# Editing a minibinder against a DUF1801 domain-containing protein

Target, a DUF1801 domain-containing protein from Gammaproteobacteria: MARSWLEVTTDEVQSKQGARERLAERRGTIAERARAVLTECVEPAFRAAAERGDWTYREDVETEWSVARCGIYGPGDATRDPRVAFFVAEFDAYQPLVVLRRKAPGAGALPHSRTVGLDALDAETVEAFLKDA

Starting minibinder, 87 residues: SNPYVLIFIEFYITMGAAGLLRRFSFRNLSQIFFAAYWDHHPDLPEDPESRPGREMREFYDAVRRHPRRVRRVADRAFREHLRRVAA

Predicted structure:
Amino acid sequence: MARSWLEVTTDEVQSKQGARERLAERRGTIAERARAVLTECVEPAFRAAAERGDWTYREDVETEWSVARCGIYGPGDATRDPRVAFFVAEFDAYQPLVVLRRKAPGAGALPHSRTVGLDALDAETVEAFLKDA
Amino acid sequence: SNPYVLIFIEFYITMGAAGLLRRFSFRNLSQIFFAAYWDHHPDLPEDPESRPGREMREFYDAVRRHPRRVRRVADRAFREHLRRVAA
């Protein structure tokens, strides 16, 4: 008889130590995949776009919800606040996803974003996102 | 309503029935949900811009930005579940 994903998950996290180890293992696995995608697909396209605009590429420290984040910032922006970045790529810590965001034109507008599967993202997709303002 | 709220509530009730809700912070419990759900639903990453994908991202963002609101909804549902089981 097949077990539900809830039953499997419950058994796996019966102890606090076991749950922490599973979260760390999941995060580590995603981080390895994310670093490869960042290096191969995102960083080259972001750096090229930053050079064209005379902007700054920066990679940010990881957070509670992301294993990697990078962005393109204006020439006077010393912060790593993604709210002021022209473009951001954020790699999720627990879902195999990348969120690409760009600053929306106009005050108060919502940021334009696109979510892509970590294994589906390629350089062409990143380049298209950077050009399609 | 967002269907992933309902799926999360089922997860939350399941964890509660197993005595696990007080073992984890709500943040850790939510992270367990997302990791486990994606492991068992691999089709979802193929088109995250589909309606199901956008709904998952919306729920994910709600948990990140407003965890106390999400917890209140889940706690209410769990207490209602307990009342039904006791009846």

The site spans a helical face of the target, including W5, L6, V13 and L23, the loop residues W65, Y94 and Q95, and nearby strands. The binder's helix 2 runs through the middle, flanked by helices 1 and 4. All structures and binding effects here come from computation rather than experiment, and may be mistaken.

Each variant is compared with its parent, the best design so far. Edits always refer to the binder.

## E49D and Y60M

Q: What happens with E49D in a loop and Y60M in helix 4?

A: The pair is predicted to be neutral and is not kept. D49 trades a hydrogen bond to the target's T115 backbone for a salt bridge with R114. M60 still touches target D92, but lacks the tyrosine's hydrogen bonds and its packing against W65 and Q95.

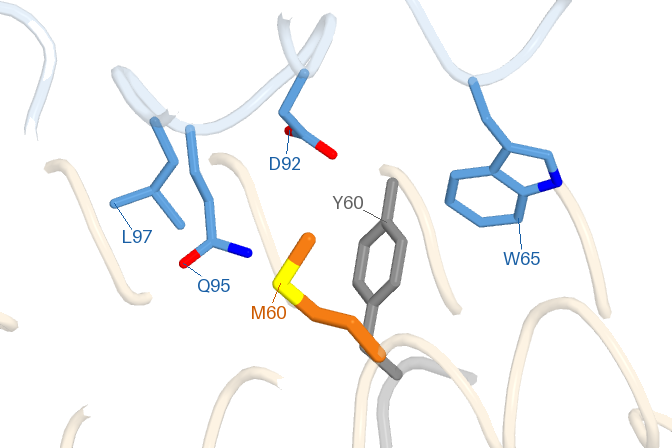
Y60M, with the old side chain gray, the new one orange, and target W65, D92, Q95 and L97 blue. Each close-up shows one of several predicted models, with close polar atoms joined by dashes; the text follows the consensus of the predictions, so the two can differ.

## M15N and I32L

Q: How do M15N in helix 1 and I32L in helix 2 fare?

A: Predicted binding is far weaker. In the parent, M15 rests on target T10, and I32 on V13 and L23. The variant cannot be placed reliably. Added polarity at 15 or altered branching at 32 could spoil this packing, but the effects cannot be separated.

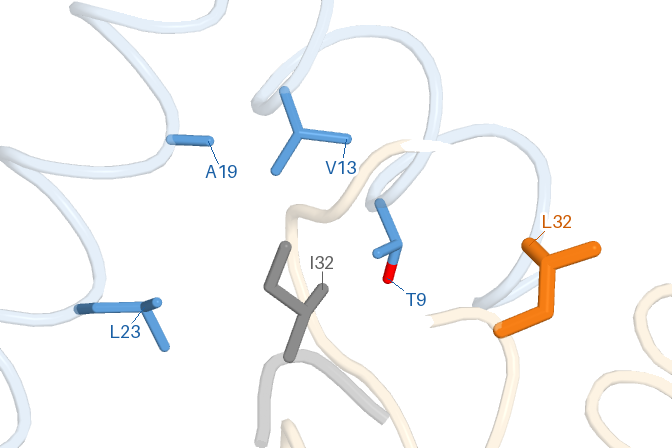
I32L overlaid on the parent's pose, with target T9, V13, A19 and L23.

## I7M and P48K

Q: What follows from I7M in helix 1 and P48K in a loop?

A: The pair is expected to reduce affinity, and its binding position is uncertain. I7 only grazes target W5, whereas P48 lies against L97, T115 and V116. A flexible, charged lysine may suit that largely nonpolar patch poorly, though I7M could also contribute.

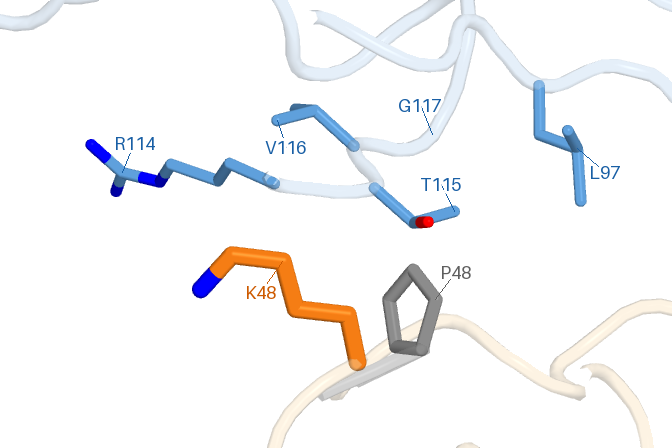
P48K beside target L97, R114, T115, V116 and G117.

## E49D

Q: What does E49D do alone?

A: It scores about level with the parent, which stays. The shorter side chain holds no lasting contact with target R114 or T115, and binder R57 and Y60 lose hydrogen bonds to T115 and W65, respectively. The glutamate's contacts therefore seem dispensable.

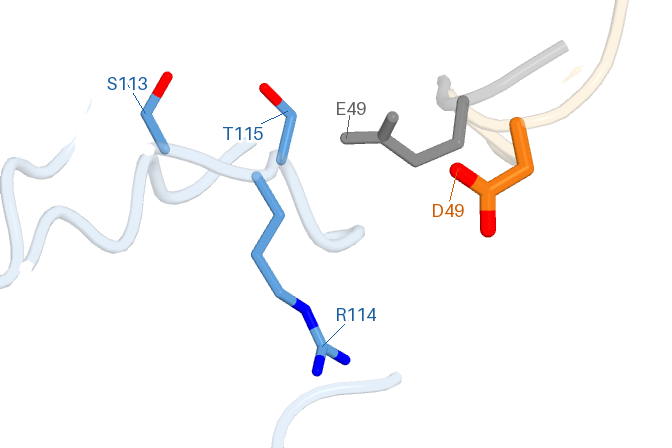
E49D near target S113, R114 and T115.

## S30M

Q: How does helix 2 respond to S30M?

A: The edit is predicted to diminish binding. The small serine just brushes target W65. Methionine might crowd that ring, but there is no dependable model of the complex to confirm this.

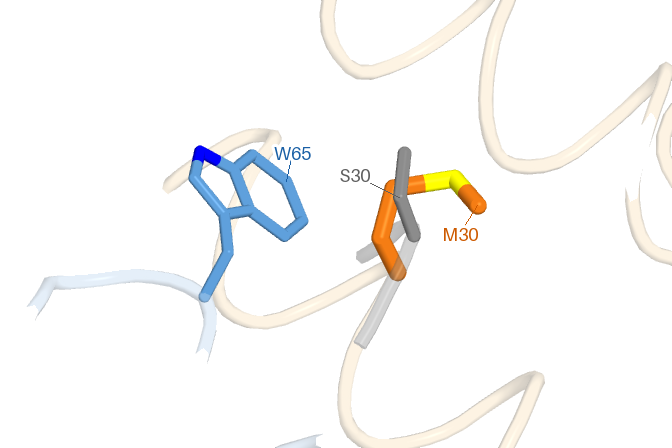
S30M next to target W65.

## R23M

Q: What is the effect of R23M, in the loop before helix 2?

A: It is predicted to be strongly deleterious. R23 hydrogen-bonds to the backbone of target Q14, while the methionine variant has no clear bound arrangement. A nonpolar side chain may be a poor match for these polar surroundings.

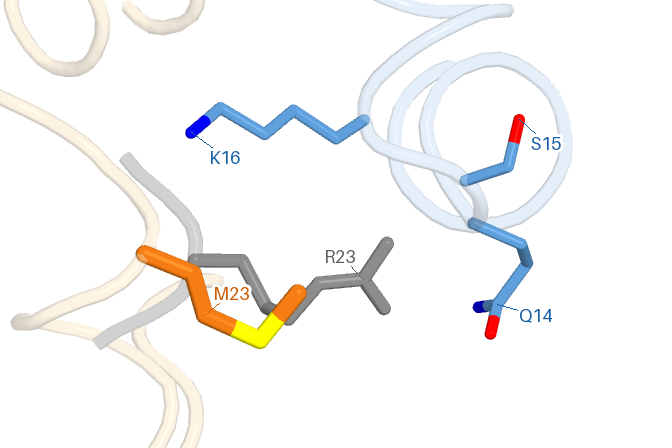
R23M overlaid on the parent's pose, with target Q14, S15 and K16.

## F34Q and R57W

Q: What comes of combining F34Q in helix 2 with R57W in helix 4?

A: The variant scores below the parent and has no reliable placement. F34Q removes a ring that lay against target W65, and R57W puts a bulky ring where arginine hydrogen-bonded to T115. Either edit could be responsible.

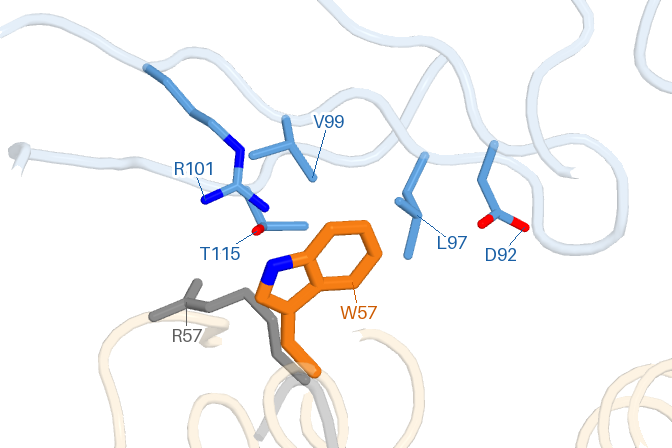
R57W among target D92, L97, V99, R101 and T115.

## R23D

Q: What happens when R23D reverses this loop residue's charge?

A: Predicted binding is far stronger, and this variant becomes the parent. In place of arginine's bond to target Q14, D23 forms a salt bridge with K16 and a backbone hydrogen bond to R20. An acid plausibly suits these basic neighbours better than arginine or methionine does.

Elsewhere, binder Q31 and F34 gain hydrogen bonds to target Y94 and Q95, respectively, while binder R57 leaves T115 to pair with D92.

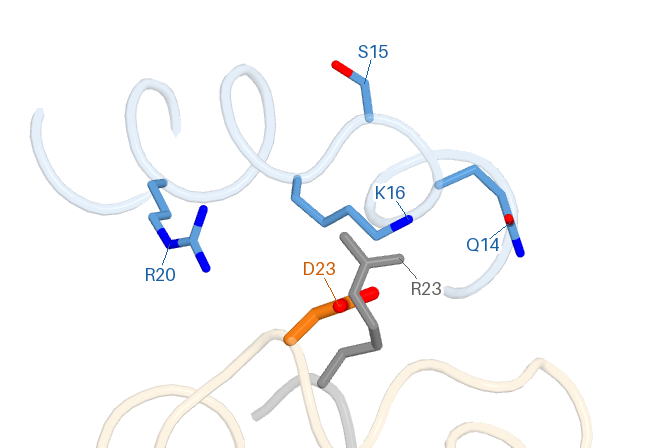
R23D with target Q14, S15, K16 and R20.

## R27M and A36D

Q: How does the new parent take R27M and A36D, both in helix 2?

A: Together they are expected to reduce affinity sharply. M27 keeps contact with target E64 but loses W65. A36 fitted against target W5 and T9; aspartate gains a salt bridge with R26, but leaves W5 and approaches the negative E12. Lost tryptophan packing and charge repulsion may both matter.

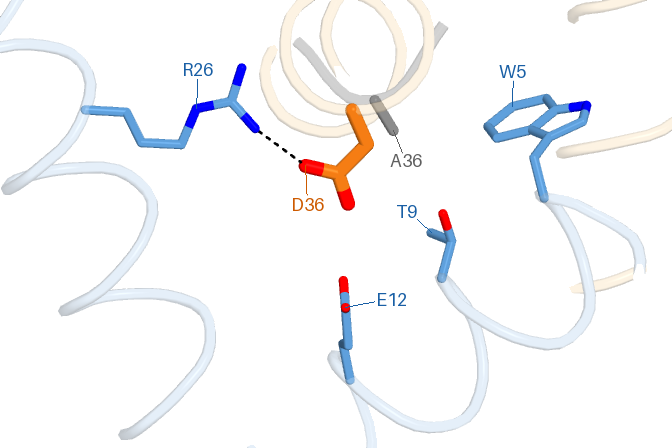
A36D among target W5, T9, E12 and R26.

## A18N

Q: What does A18N do in helix 1?

A: Predicted binding is weaker. Alanine only skims target T10 and Q14, whereas asparagine settles against T10, and binder L20 gains contact with Q14. These added contacts do not explain the decline.

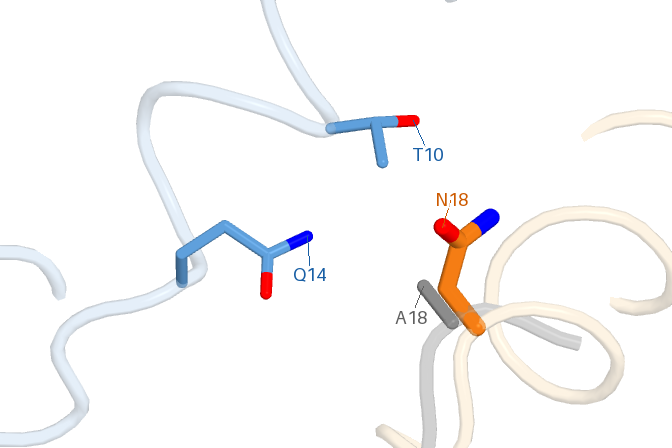
A18N beside target T10 and Q14.

## R64V

Q: How does R64V in helix 4 compare with the parent?

A: It scores far below, with no trustworthy bound model. Although close to the target's positive R69 and R101, R64 lies against W65 and forms a salt bridge with E90. Valine has neither the charge nor the reach, which probably accounts for the loss.

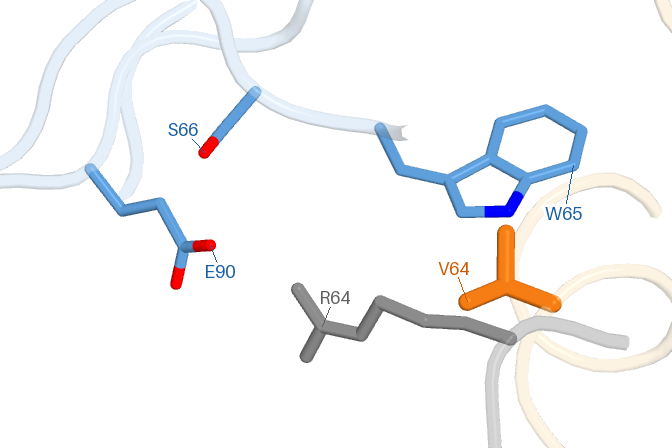
R64V near target W65, S66 and E90.

## Q31E

Q: What if Q31E turns an amide in helix 2 into an acid?

A: The edit is predicted to diminish binding greatly. Q31 nestles among target L23, W65 and Y94, hydrogen-bonding to Y94 and the E64 backbone. Glutamate pairs with the target's R27 but loses those bonds and the W65 contact, and binder F34 also leaves W65. The amide's ability to donate hydrogen bonds appears important.

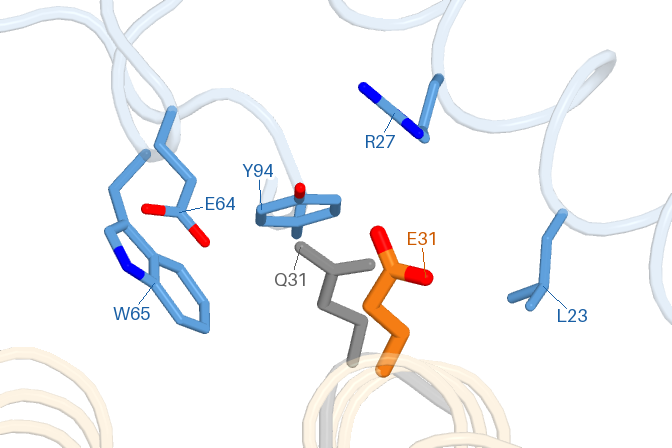
Q31E with target L23, R27, E64, W65 and Y94.

## F34I

Q: What is the result of F34I in helix 2?

A: Predicted binding is much weaker. Isoleucine still touches target W65 and Q95 and adds Y94, but the backbone hydrogen bond to Q95 disappears, as do binder R57's links to D92 and Q95. A flat ring may seat this region better than a branched side chain.

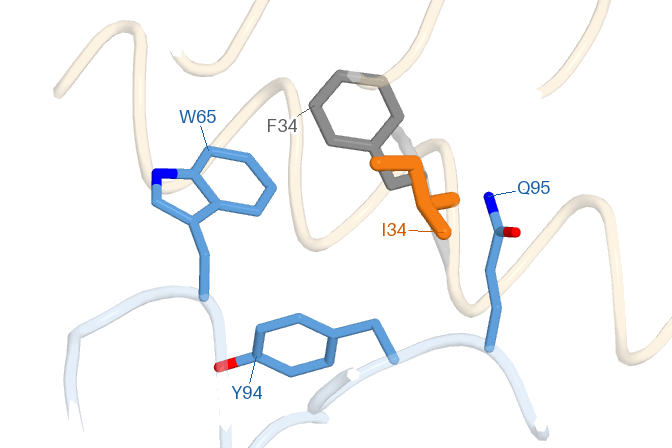
F34I against target W65, Y94 and Q95.

## Q31S

Q: How does a shorter polar side chain fare in Q31S?

A: It is predicted to be highly deleterious. Serine retains contact with target L23 and Y94 but loses W65 and glutamine's hydrogen bonds, and binder F34 again parts from W65. Taken with Q31E, this suggests that both length and amide chemistry matter.

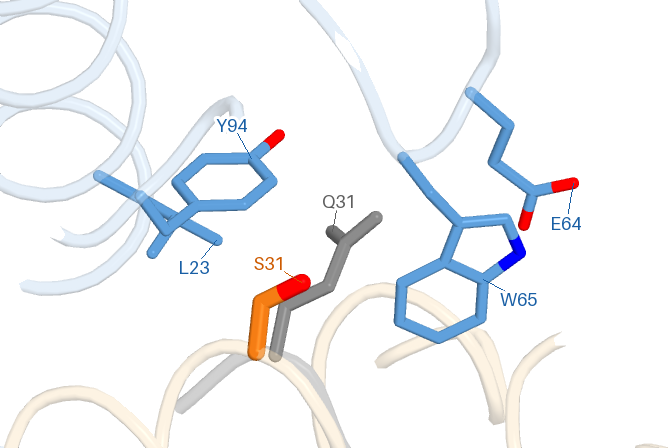
Q31S with target L23, E64, W65 and Y94.

## A35E

Q: What does A35E bring to helix 2?

A: A large drop in affinity is expected. Alanine sits against target R26, where an acid might seem attractive, yet the variant cannot be positioned with confidence. There may be too little room for glutamate.

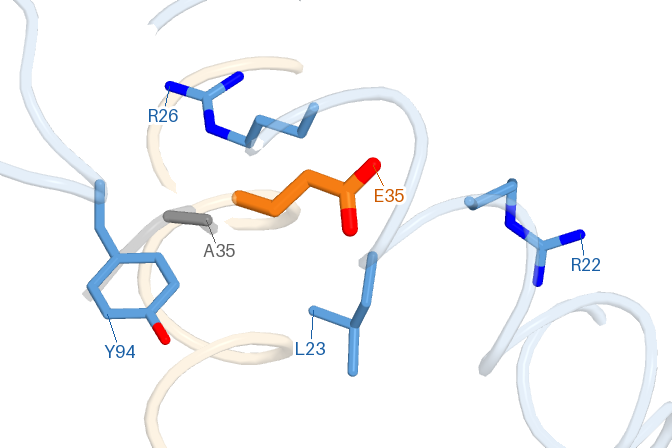
A35E among target R22, L23, R26 and Y94.

## A18N and N28E

Q: What happens when A18N is joined by N28E in helix 2?

A: The pair is predicted to boost binding, and both edits are kept. N18 again rests on target T10, while position 28 exchanges packing against L23 for a salt bridge with R20. Since A18N alone scores below the same parent, the gain probably comes from N28E, though that edit is not tested alone.

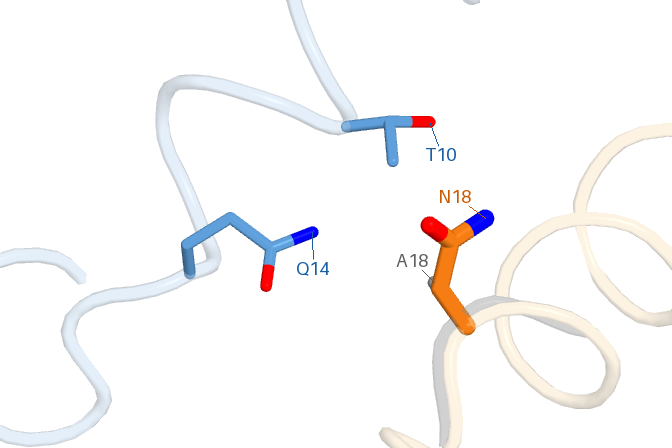
A18N in the paired variant, beside target T10 and Q14.

## What the target wants

The best design overall carries A18N, R23D and N28E, and its predicted binding is far stronger than the starting design's, with a confidently modelled interface.

Final sequence: SNPYVLIFIEFYITMGANGLLRDFSFRELSQIFFAAYWDHHPDLPEDPESRPGREMREFYDAVRRHPRRVRRVADRAFREHLRRVAA

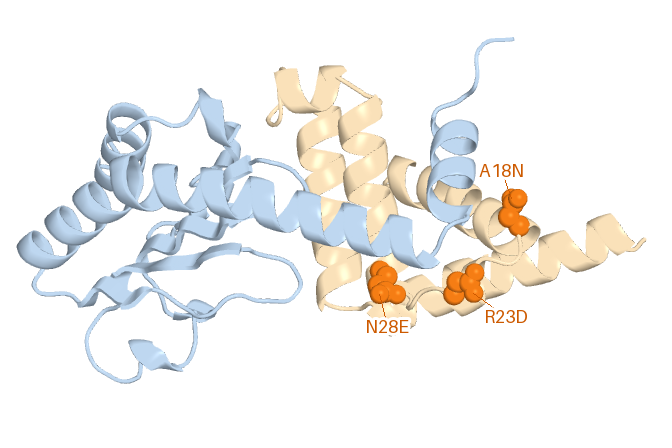
The final complex, with the target pale blue, the binder pale orange, and the A18N, R23D and N28E side chains as orange spheres.

The predictions favor an interface centred on the binder's helix 2, with glutamine at 31 and an aromatic ring at 34 facing target W65, Y94 and Q95. They favor acids at binder positions 23 and 28, near target K16 and R20, and a long, basic side chain at 64 to reach E90. Binder position 35 appears best kept small, while 49 accepts either acid.

Less certainly, because the evidence comes from paired edits, they favor a small residue at binder position 36 and nonpolar packing from M15, I32 and P48. They argue against methionine at 23 or 30, acids at 31 or 35, and gaining a salt bridge at the expense of packing against the target's W5 or W65.